# Editing a minibinder against a bacterial DUF3168 protein

A loop proline, the first of three in a row, was the most distinctive residue of the binding site on this target, a bacterial DUF3168 domain-containing protein. A 67-residue minibinder faced it with two helices. All structures and binding effects described here were predicted by computation, not measured in a laboratory.

Target sequence: MAALTQALYDRLAGDTELRTMLGTYKGQPAIFTAPPPGDAGEAAYPMIVTLGAVSDTPDDTKTSRGREVQRDITCYTLADGSMSQVEAIAERVRQLLHRQPLAVDGYHVWLAEVNGPILAETDDTVYGLTLTVRLRMEEV

Starting binder: SAEERAALKARMLGELKRIHRRMPKIYAIVARGEGVSPEERERLIARLDEMRDEYLALQAEYERRNA

Computed backbone of the complex, before any changes:
């Protein structure tokens, strides 16, 4: 759902505090709604990746009254010996979204809950923390 | 058909999850460049761009069928 992806991007990219914690790609904060381009490089760390459709459940398509949608938001930093940086980024993302209003074009969002962070599946070269955003919304 | 749409959704979600799991390691290697020849670095960048292209194609098809 493109409107939700855009809303999540806008909420995160519009936060000045979060932007100071993130790397950049082509003059924009390193917040990606698709896998980052191969030329992103080290300057794009720390980064946030939020991929659409990754956690959609089969049962949310059965109701005509609304939708329950889940999105994962993963924060990555290059491993430097401490998880404090990736933890700070994840906490700011949680503050921006957990039980906060979210403007999604074409929908009324009446609940946004953030669960996590939990460790992302990575190796020793990257620290990763994943948040899961659970949204309940209705088409308008 | 509904059966065809469900099969496409399952394939797309499986592919997206695989991409998501593999991405951080490859990007870290490319970003740091340590212990990687120029030729190997170029191959990894091409692999990342292929993964990105695959994701974008699957996402577009998913959104088109489930809009």
């Amino acid at each position: 759902m493109a409107a939700l992806t855009q809303a999540l991007y806008d909420r995160l990219a519009g936060d000045t505090e979060l932007r100071t914690m993130l790397g950049t790609y082509k003059g924009q904060p390193a917040i990606f709604t698709a896998p980052p381009p191969g030329d992103a490089g080290e300057a794009a760390y720390p980064m946030i990746v939020t991929l659409g459709a990754v956690s959609d459940t089969p049962d949310d398509t059965k109701t005509s009254r609304g939708r329950e949608v889940q999105r994962d938001i993963t924060c990555y930093t290059l491993a430097d010996g401490s998880m404090s940086q990736v933890e700070a980024i994840a906490e700011r993302v949680r503050q921006l979204l957990h039980r906060q209003p979210l403007a999604v074009d074409g929908y009324h969002v009446w609940l946004a809950e953030v669960n996590g962070p939990i460790l992302a599946e990575t190796d020793d070269t990257v620290y990763g923390l994943t948040l899961t955003v659970r949204l309940r919304m209705e088409e308008v | 058909s509904a059966e065809e749409r469900a099969a496409l959704k399952a394939r797309m979600l499986g592919e997206l999850k695989r991409i998501h799991r593999r991405m951080p390691k490859i990007y870290a290697i490319v970003a740091r460049g340590e212990g990687v020849s120029p030729e190997e670095r170029e191959r990894l960048i091409a692999r990342l761009d292929e993964m990105r292209d695959e994701y974008l194609a699957l996402q577009a098809e998913y959104e088109r069928r489930n809009a």

That proline was target P35, touched at the start by binder M23, R52 and Y55. Each design was made from, and compared with, the current lead, initially the starting binder.

## Design 1: V30I

Binder V30, on helix 1, only grazed target G38. What V30I produced, where the target was concerned, was tighter predicted binding. I30 rested against target G41, while binder A31 lost contact with target G41 and Y45. Glycine leaves its backbone accessible, and the extra carbon of isoleucine probably helped reach it. This design became the current lead.

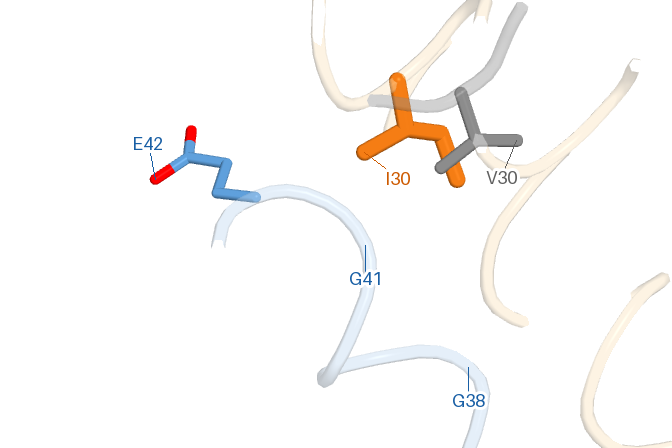
V30I, with the old side chain in gray, the new one in orange, and target G38, G41 and E42 in blue. Here and below, any dashes link polar atoms that lie close in one sampled model; the description keeps to bonds found in a majority of the models.

## Design 2: R21T

In the current lead, binder R21 on helix 1 made only marginal contact with target E121. In mutant R21T, predicted target binding was greatly diminished. T21 also brushed E121, and binder A31 lost target L78, but the contacts hardly explained so large an effect. Threonine, branched close to the backbone, may have suited the helix poorly.

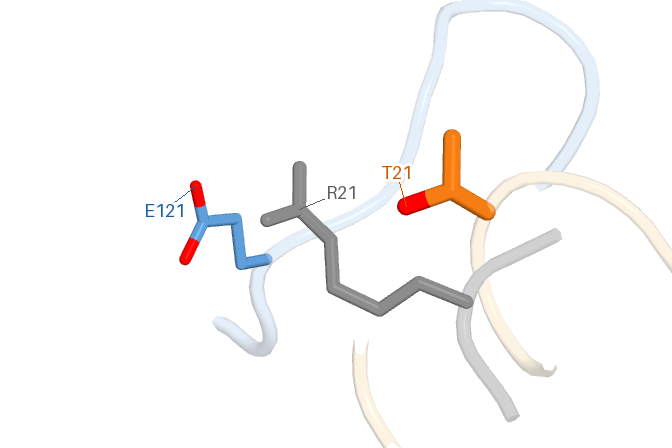
R21T beside target E121, with the old binder laid onto the new pose.

## Design 3: Y55H

Binder Y55, on helix 2, lay against target P35, L51 and V54. Our model estimated that Y55H diminished binding. H55 kept P35 and L51 and reached target A34, but lost V54, and binder I30 left target G41. The smaller, more polar ring was probably a poorer cover for this nonpolar patch.

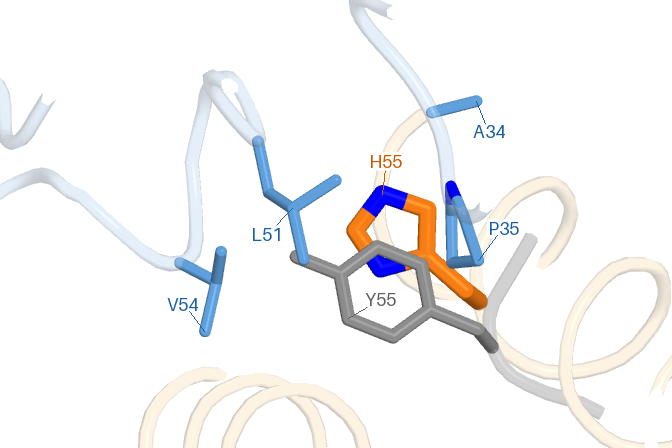
Y55H among target A34, P35, L51 and V54.

## Design 4: R52E

Binder R52, on helix 2, hydrogen-bonded to the backbone of target P35 and leaned on P35 and P37. What R52E produced was far weaker predicted binding. The complex could not be modelled with confidence, leaving the new contacts unknown. Glutamate is shorter than arginine and cannot donate a hydrogen bond to a backbone carbonyl, which may explain the loss.

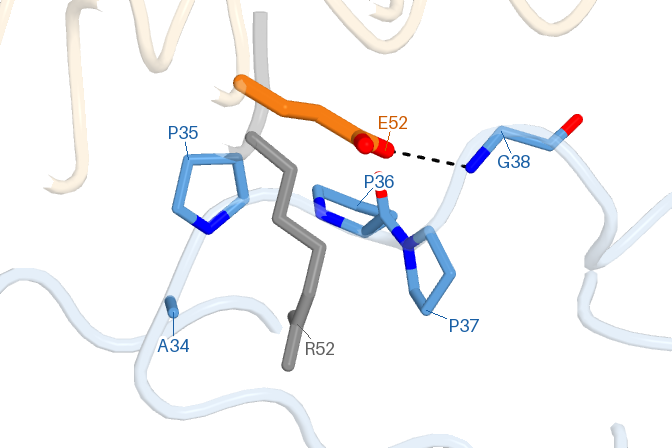
R52E near the target stretch from A34 to G38.

## Design 5: H20Q

Binder H20, on helix 1, touched target V49 and L51 and hydrogen-bonded to target Y76. In mutant H20Q, predicted target binding was enhanced. Q20 kept only L51, while binder Y27 gained target G41 and binder I30 gained target E42. Since the edited position itself lost contacts, the benefit may have come from the helix settling differently. The edit joined V30I in the current lead.

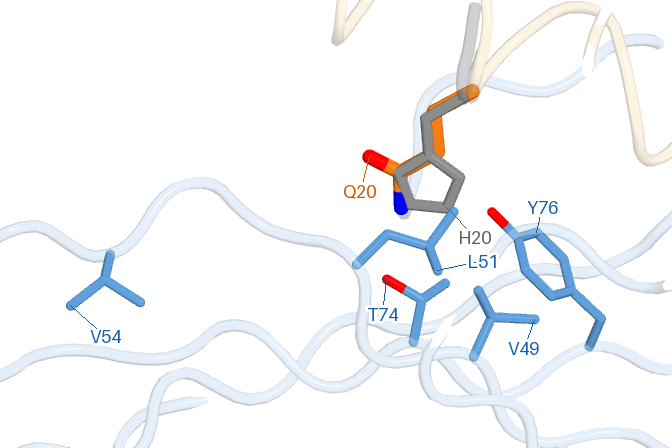
H20Q with target V49, L51, V54, T74 and Y76.

## Design 6: R21P

Binder R21 now lay against target E121 and formed a salt bridge with it. Our model estimated that R21P sharply diminished binding. P21 still touched E121, without the charge pairing, and binder I30 lost target G41 and E42. Proline lacks the backbone amide hydrogen that a helix relies on, so it probably distorted helix 1.

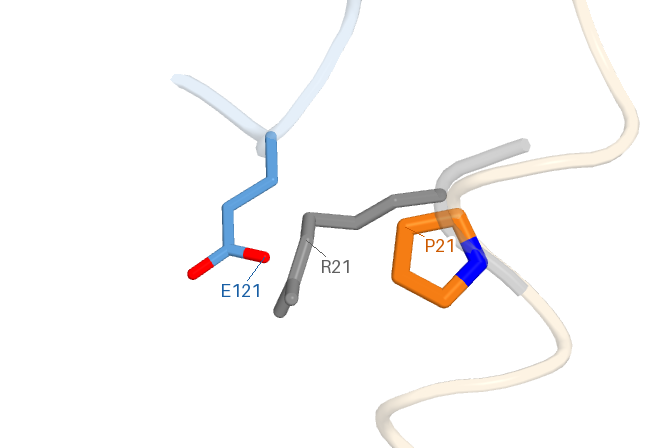
R21P next to target E121.

## Design 7: R41Q

Binder R41, on helix 2, formed a salt bridge with target E42. What R41Q produced was much weaker computed binding. Q41 found no lasting partner, binder I30 lost E42, and binder R32 lost target L78. These wider changes may have mattered more than the missing charge itself.

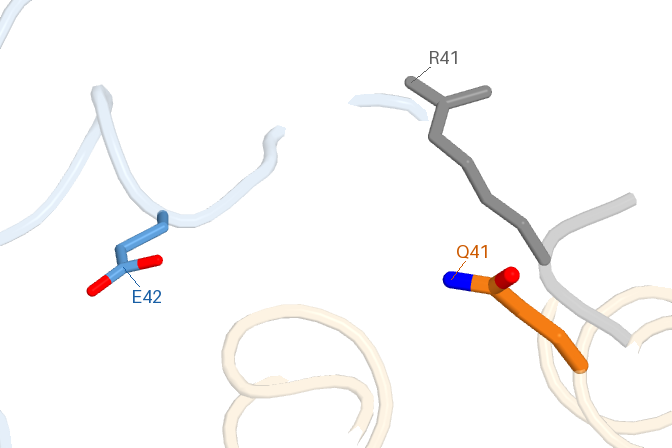
R41Q beside target E42.

## Design 8: Y27V and A28L

On helix 1, binder Y27 hydrogen-bonded to the backbone of target P36 and touched P36, G41 and Y45, while binder A28 also met Y45. In the double mutant, predicted target binding was greatly diminished.

V27 touched target P36, A40 and G41 but lost the hydrogen bond. L28 reached target E42, Y45 and L78, while binder I30 and R32 gave up contacts there. The missing tyrosine, crowding by leucine, or both could have been responsible.

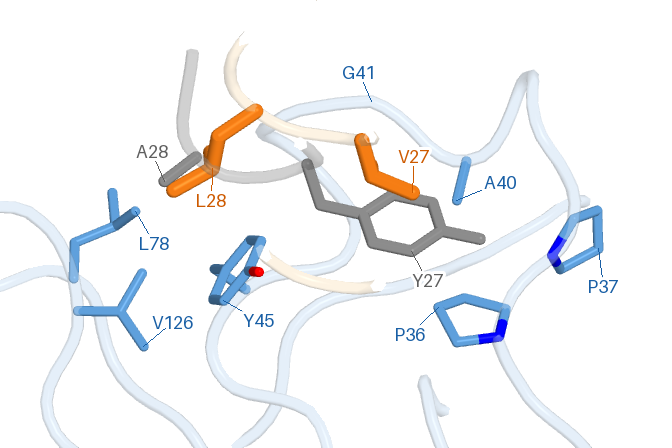
Y27V and A28L amid target residues including P36, A40, G41, Y45 and L78.

## Design 9: P24M and Q59N

Binder P24, on helix 1, touched target Y76 and made a backbone hydrogen bond to target Y45. Binder Q59, on helix 2, skimmed target G52. Our model estimated that P24M and Q59N together greatly boosted binding.

M24 kept the proline's contacts and added target P35 and M47, while N59 settled against target L51. Binder Q20 gained P35 and a hydrogen bond to Y76, and binder Y27 traded target G41 for M47. Flexible, nonpolar methionine plausibly filled a hollow, and removing proline may have steadied the helix, but neither edit was tested alone. Both entered the current lead.

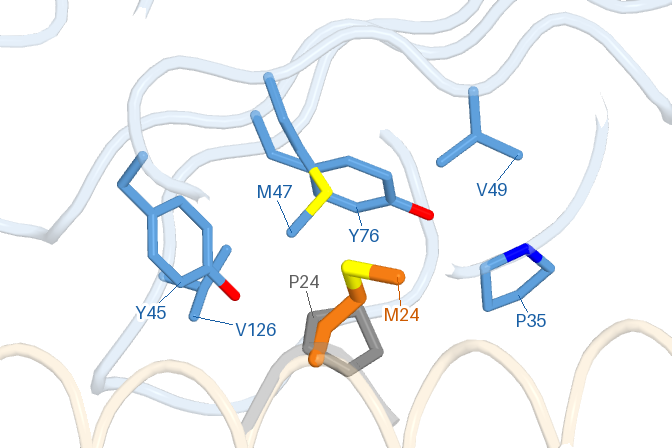
P24M with target P35, Y45, M47, V49, Y76 and V126.

## Design 10: Y27R

Binder Y27 now lay among target P35, P36, Y45 and M47, still hydrogen-bonded to the P36 backbone. What Y27R produced was far weaker predicted binding. R27 hydrogen-bonded to the backbones of target P36 and P37 but no longer touched P35 or M47. Hydrogen bonds apparently could not replace an aromatic ring in these nonpolar surroundings.

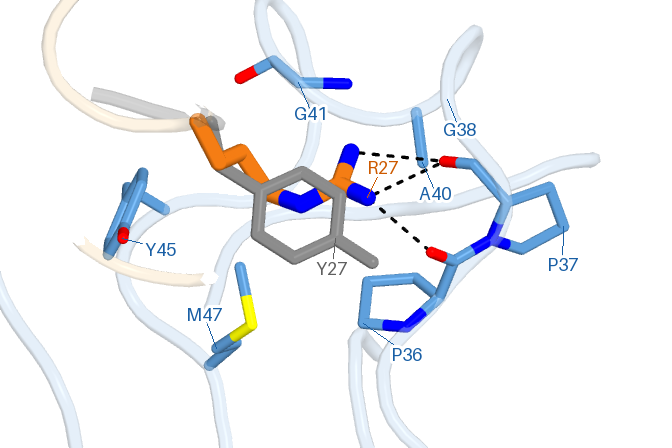
Y27R near target residues including P36, P37, Y45 and M47.

## Design 11: L13E and R52P

Binder L13, on helix 1, covered target A53 and V54. Binder R52 hydrogen-bonded to the target P35 backbone and lay along P36 and P37. In the double mutant, predicted target binding was severely diminished. E13 only brushed target V54 and S55, and P52 touched P35 without the hydrogen bond. Proline may also have bent helix 2, although this design alone could not separate the edits.

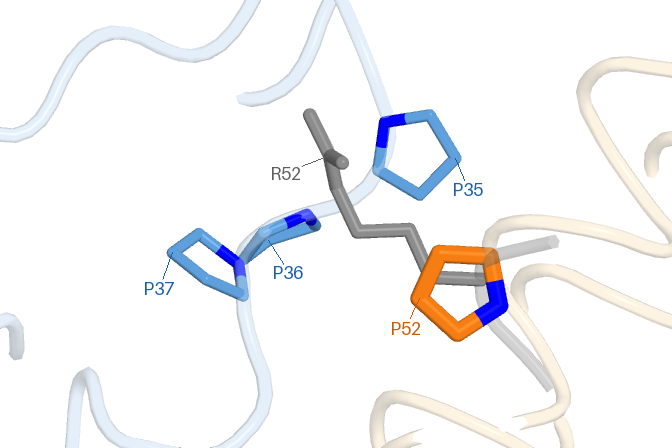
R52P beside target P35, P36 and P37.

## Design 12: R41M

Binder R41 rested on target E42 and paired with its charge. Our model estimated that R41M did not appreciably change binding, and the edit was not kept. M41 made no persistent target contact, so the salt bridge appeared dispensable here. The contrast with glutamine might reflect methionine's nonpolar character, or a current lead that had since gained M24 and N59.

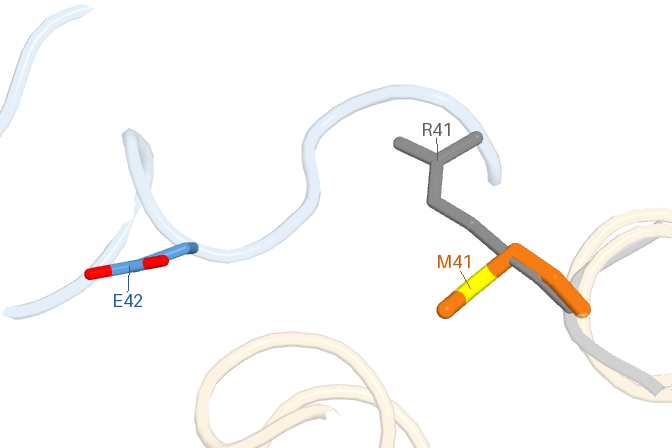
R41M next to target E42.

## Design 13: L13E and R32N

Binder L13 sat on target A53 and V54. Binder R32, on helix 1, touched target L78 and T125 and hydrogen-bonded to the backbones of A79 and T125. What L13E and R32N produced was essentially unaltered predicted binding, so the current lead stayed.

E13 merely grazed target A53, V54 and S55, as N32 did L78. Unless the edits offset each other, neither original side chain was essential, which pointed to R52P as the likelier cause of the loss in design 11.

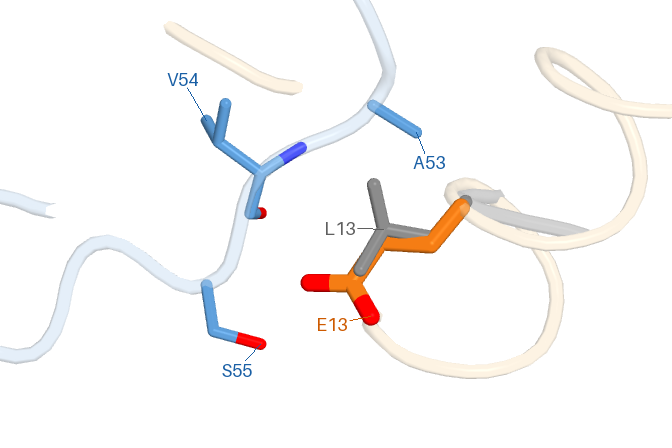
L13E with target A53, V54 and S55.

## Design 14: R21G

Binder R21 now touched target E121 and T122, without a salt bridge. In mutant R21G, predicted target binding was about preserved, and the edit was not kept. G21 scarcely reached E121, while binder M24 gained target V126. Arginine thus seemed unnecessary. Threonine and proline may have imposed awkward backbone shapes, or the earlier leads may have been less tolerant.

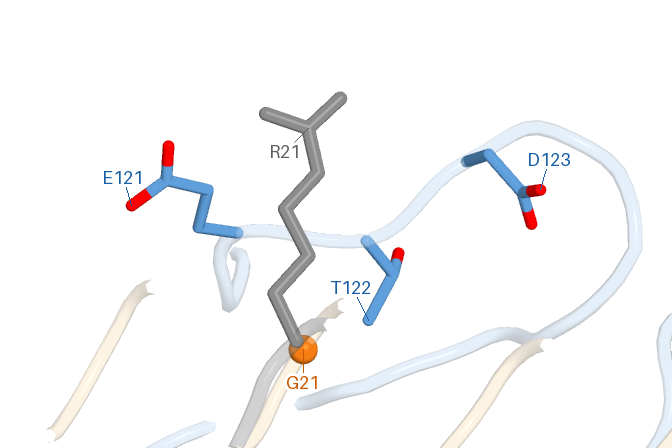
R21G near target E121, T122 and D123.

## Design 15: L48S

Binder L48, on helix 2, lay over target G38. Our model estimated that L48S diminished binding. S48 hardly reached G38, and binder M24 lost target P35. Serine was probably too short and polar to cover the glycine backbone.

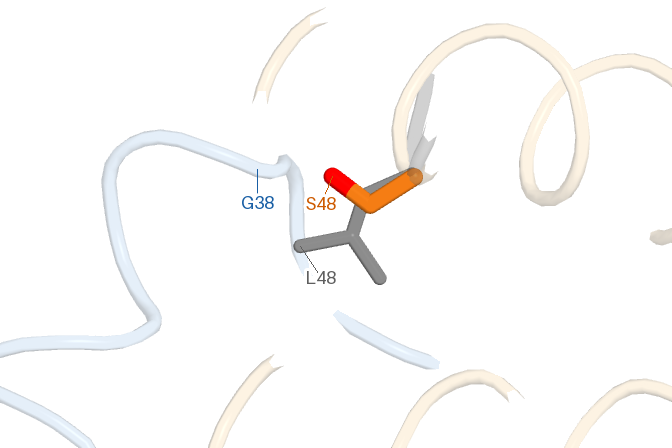
L48S beside target G38.

## Design 16: N59M

Binder N59 rested against target L51. What N59M produced was practically unaltered predicted binding, and asparagine stayed. M59 touched the same leucine, suggesting that either a polar or a nonpolar side chain could serve.

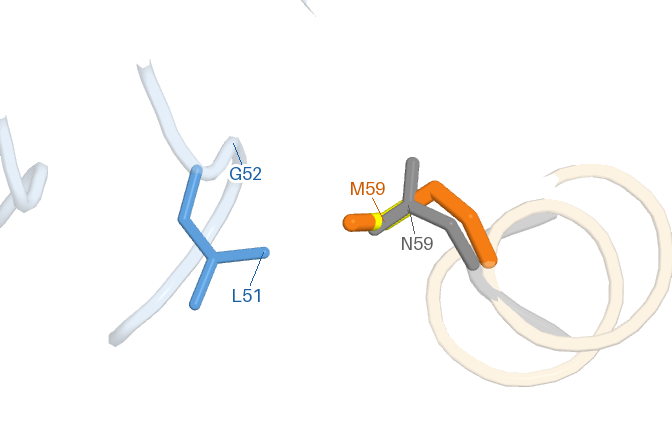
N59M with target L51 and G52.

## Design 17: K25Y

Binder K25, on helix 1, touched target D123. In mutant K25Y, predicted target binding was roughly preserved, and the edit was not kept. Y25 retained D123 and added target T125, but extra contact with this polar loop apparently offered little.

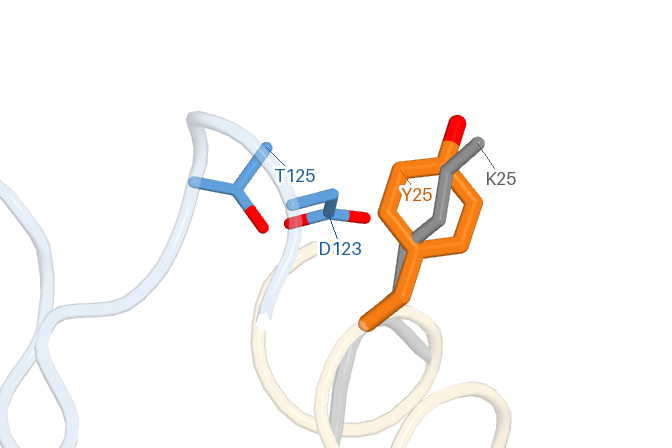
K25Y near target D123 and T125.

## What this target wants from a binder

The best overall was design 9, carrying V30I, H20Q, P24M and Q59N. It was predicted to bind far better than the starting binder, with a confidently modelled interface.

Final binder: SAEERAALKARMLGELKRIQRRMMKIYAIIARGEGVSPEERERLIARLDEMRDEYLALNAEYERRNA

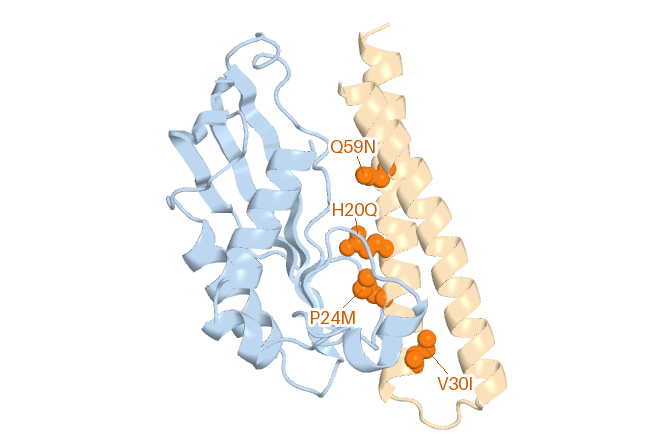
The final complex, with the target in pale blue, the binder in pale orange, and side chains changed from the start as orange spheres.

The predictions favored a binder that surrounded the target's proline loop with nonpolar surface and donated hydrogen bonds to its backbone. On the binder, that meant tyrosine at 27, arginine at 52 and a large aromatic ring at 55, with isoleucine at 30 and leucine at 48 covering target G41 and G38. They also favored glutamine over histidine at binder position 20, and methionine at 24 together with asparagine at 59, where methionine served about as well.

Binder positions 13, 25 and 32 tolerated the edits tried in designs 13 and 17, while 21 and 41 depended on the replacement or the current lead. The predictions argued against putting proline into either helix, threonine at 21 or glutamine at 41. They also disfavored reversing the charge at 52, removing the ring at 27, and placing smaller, more polar side chains at 48 or 55.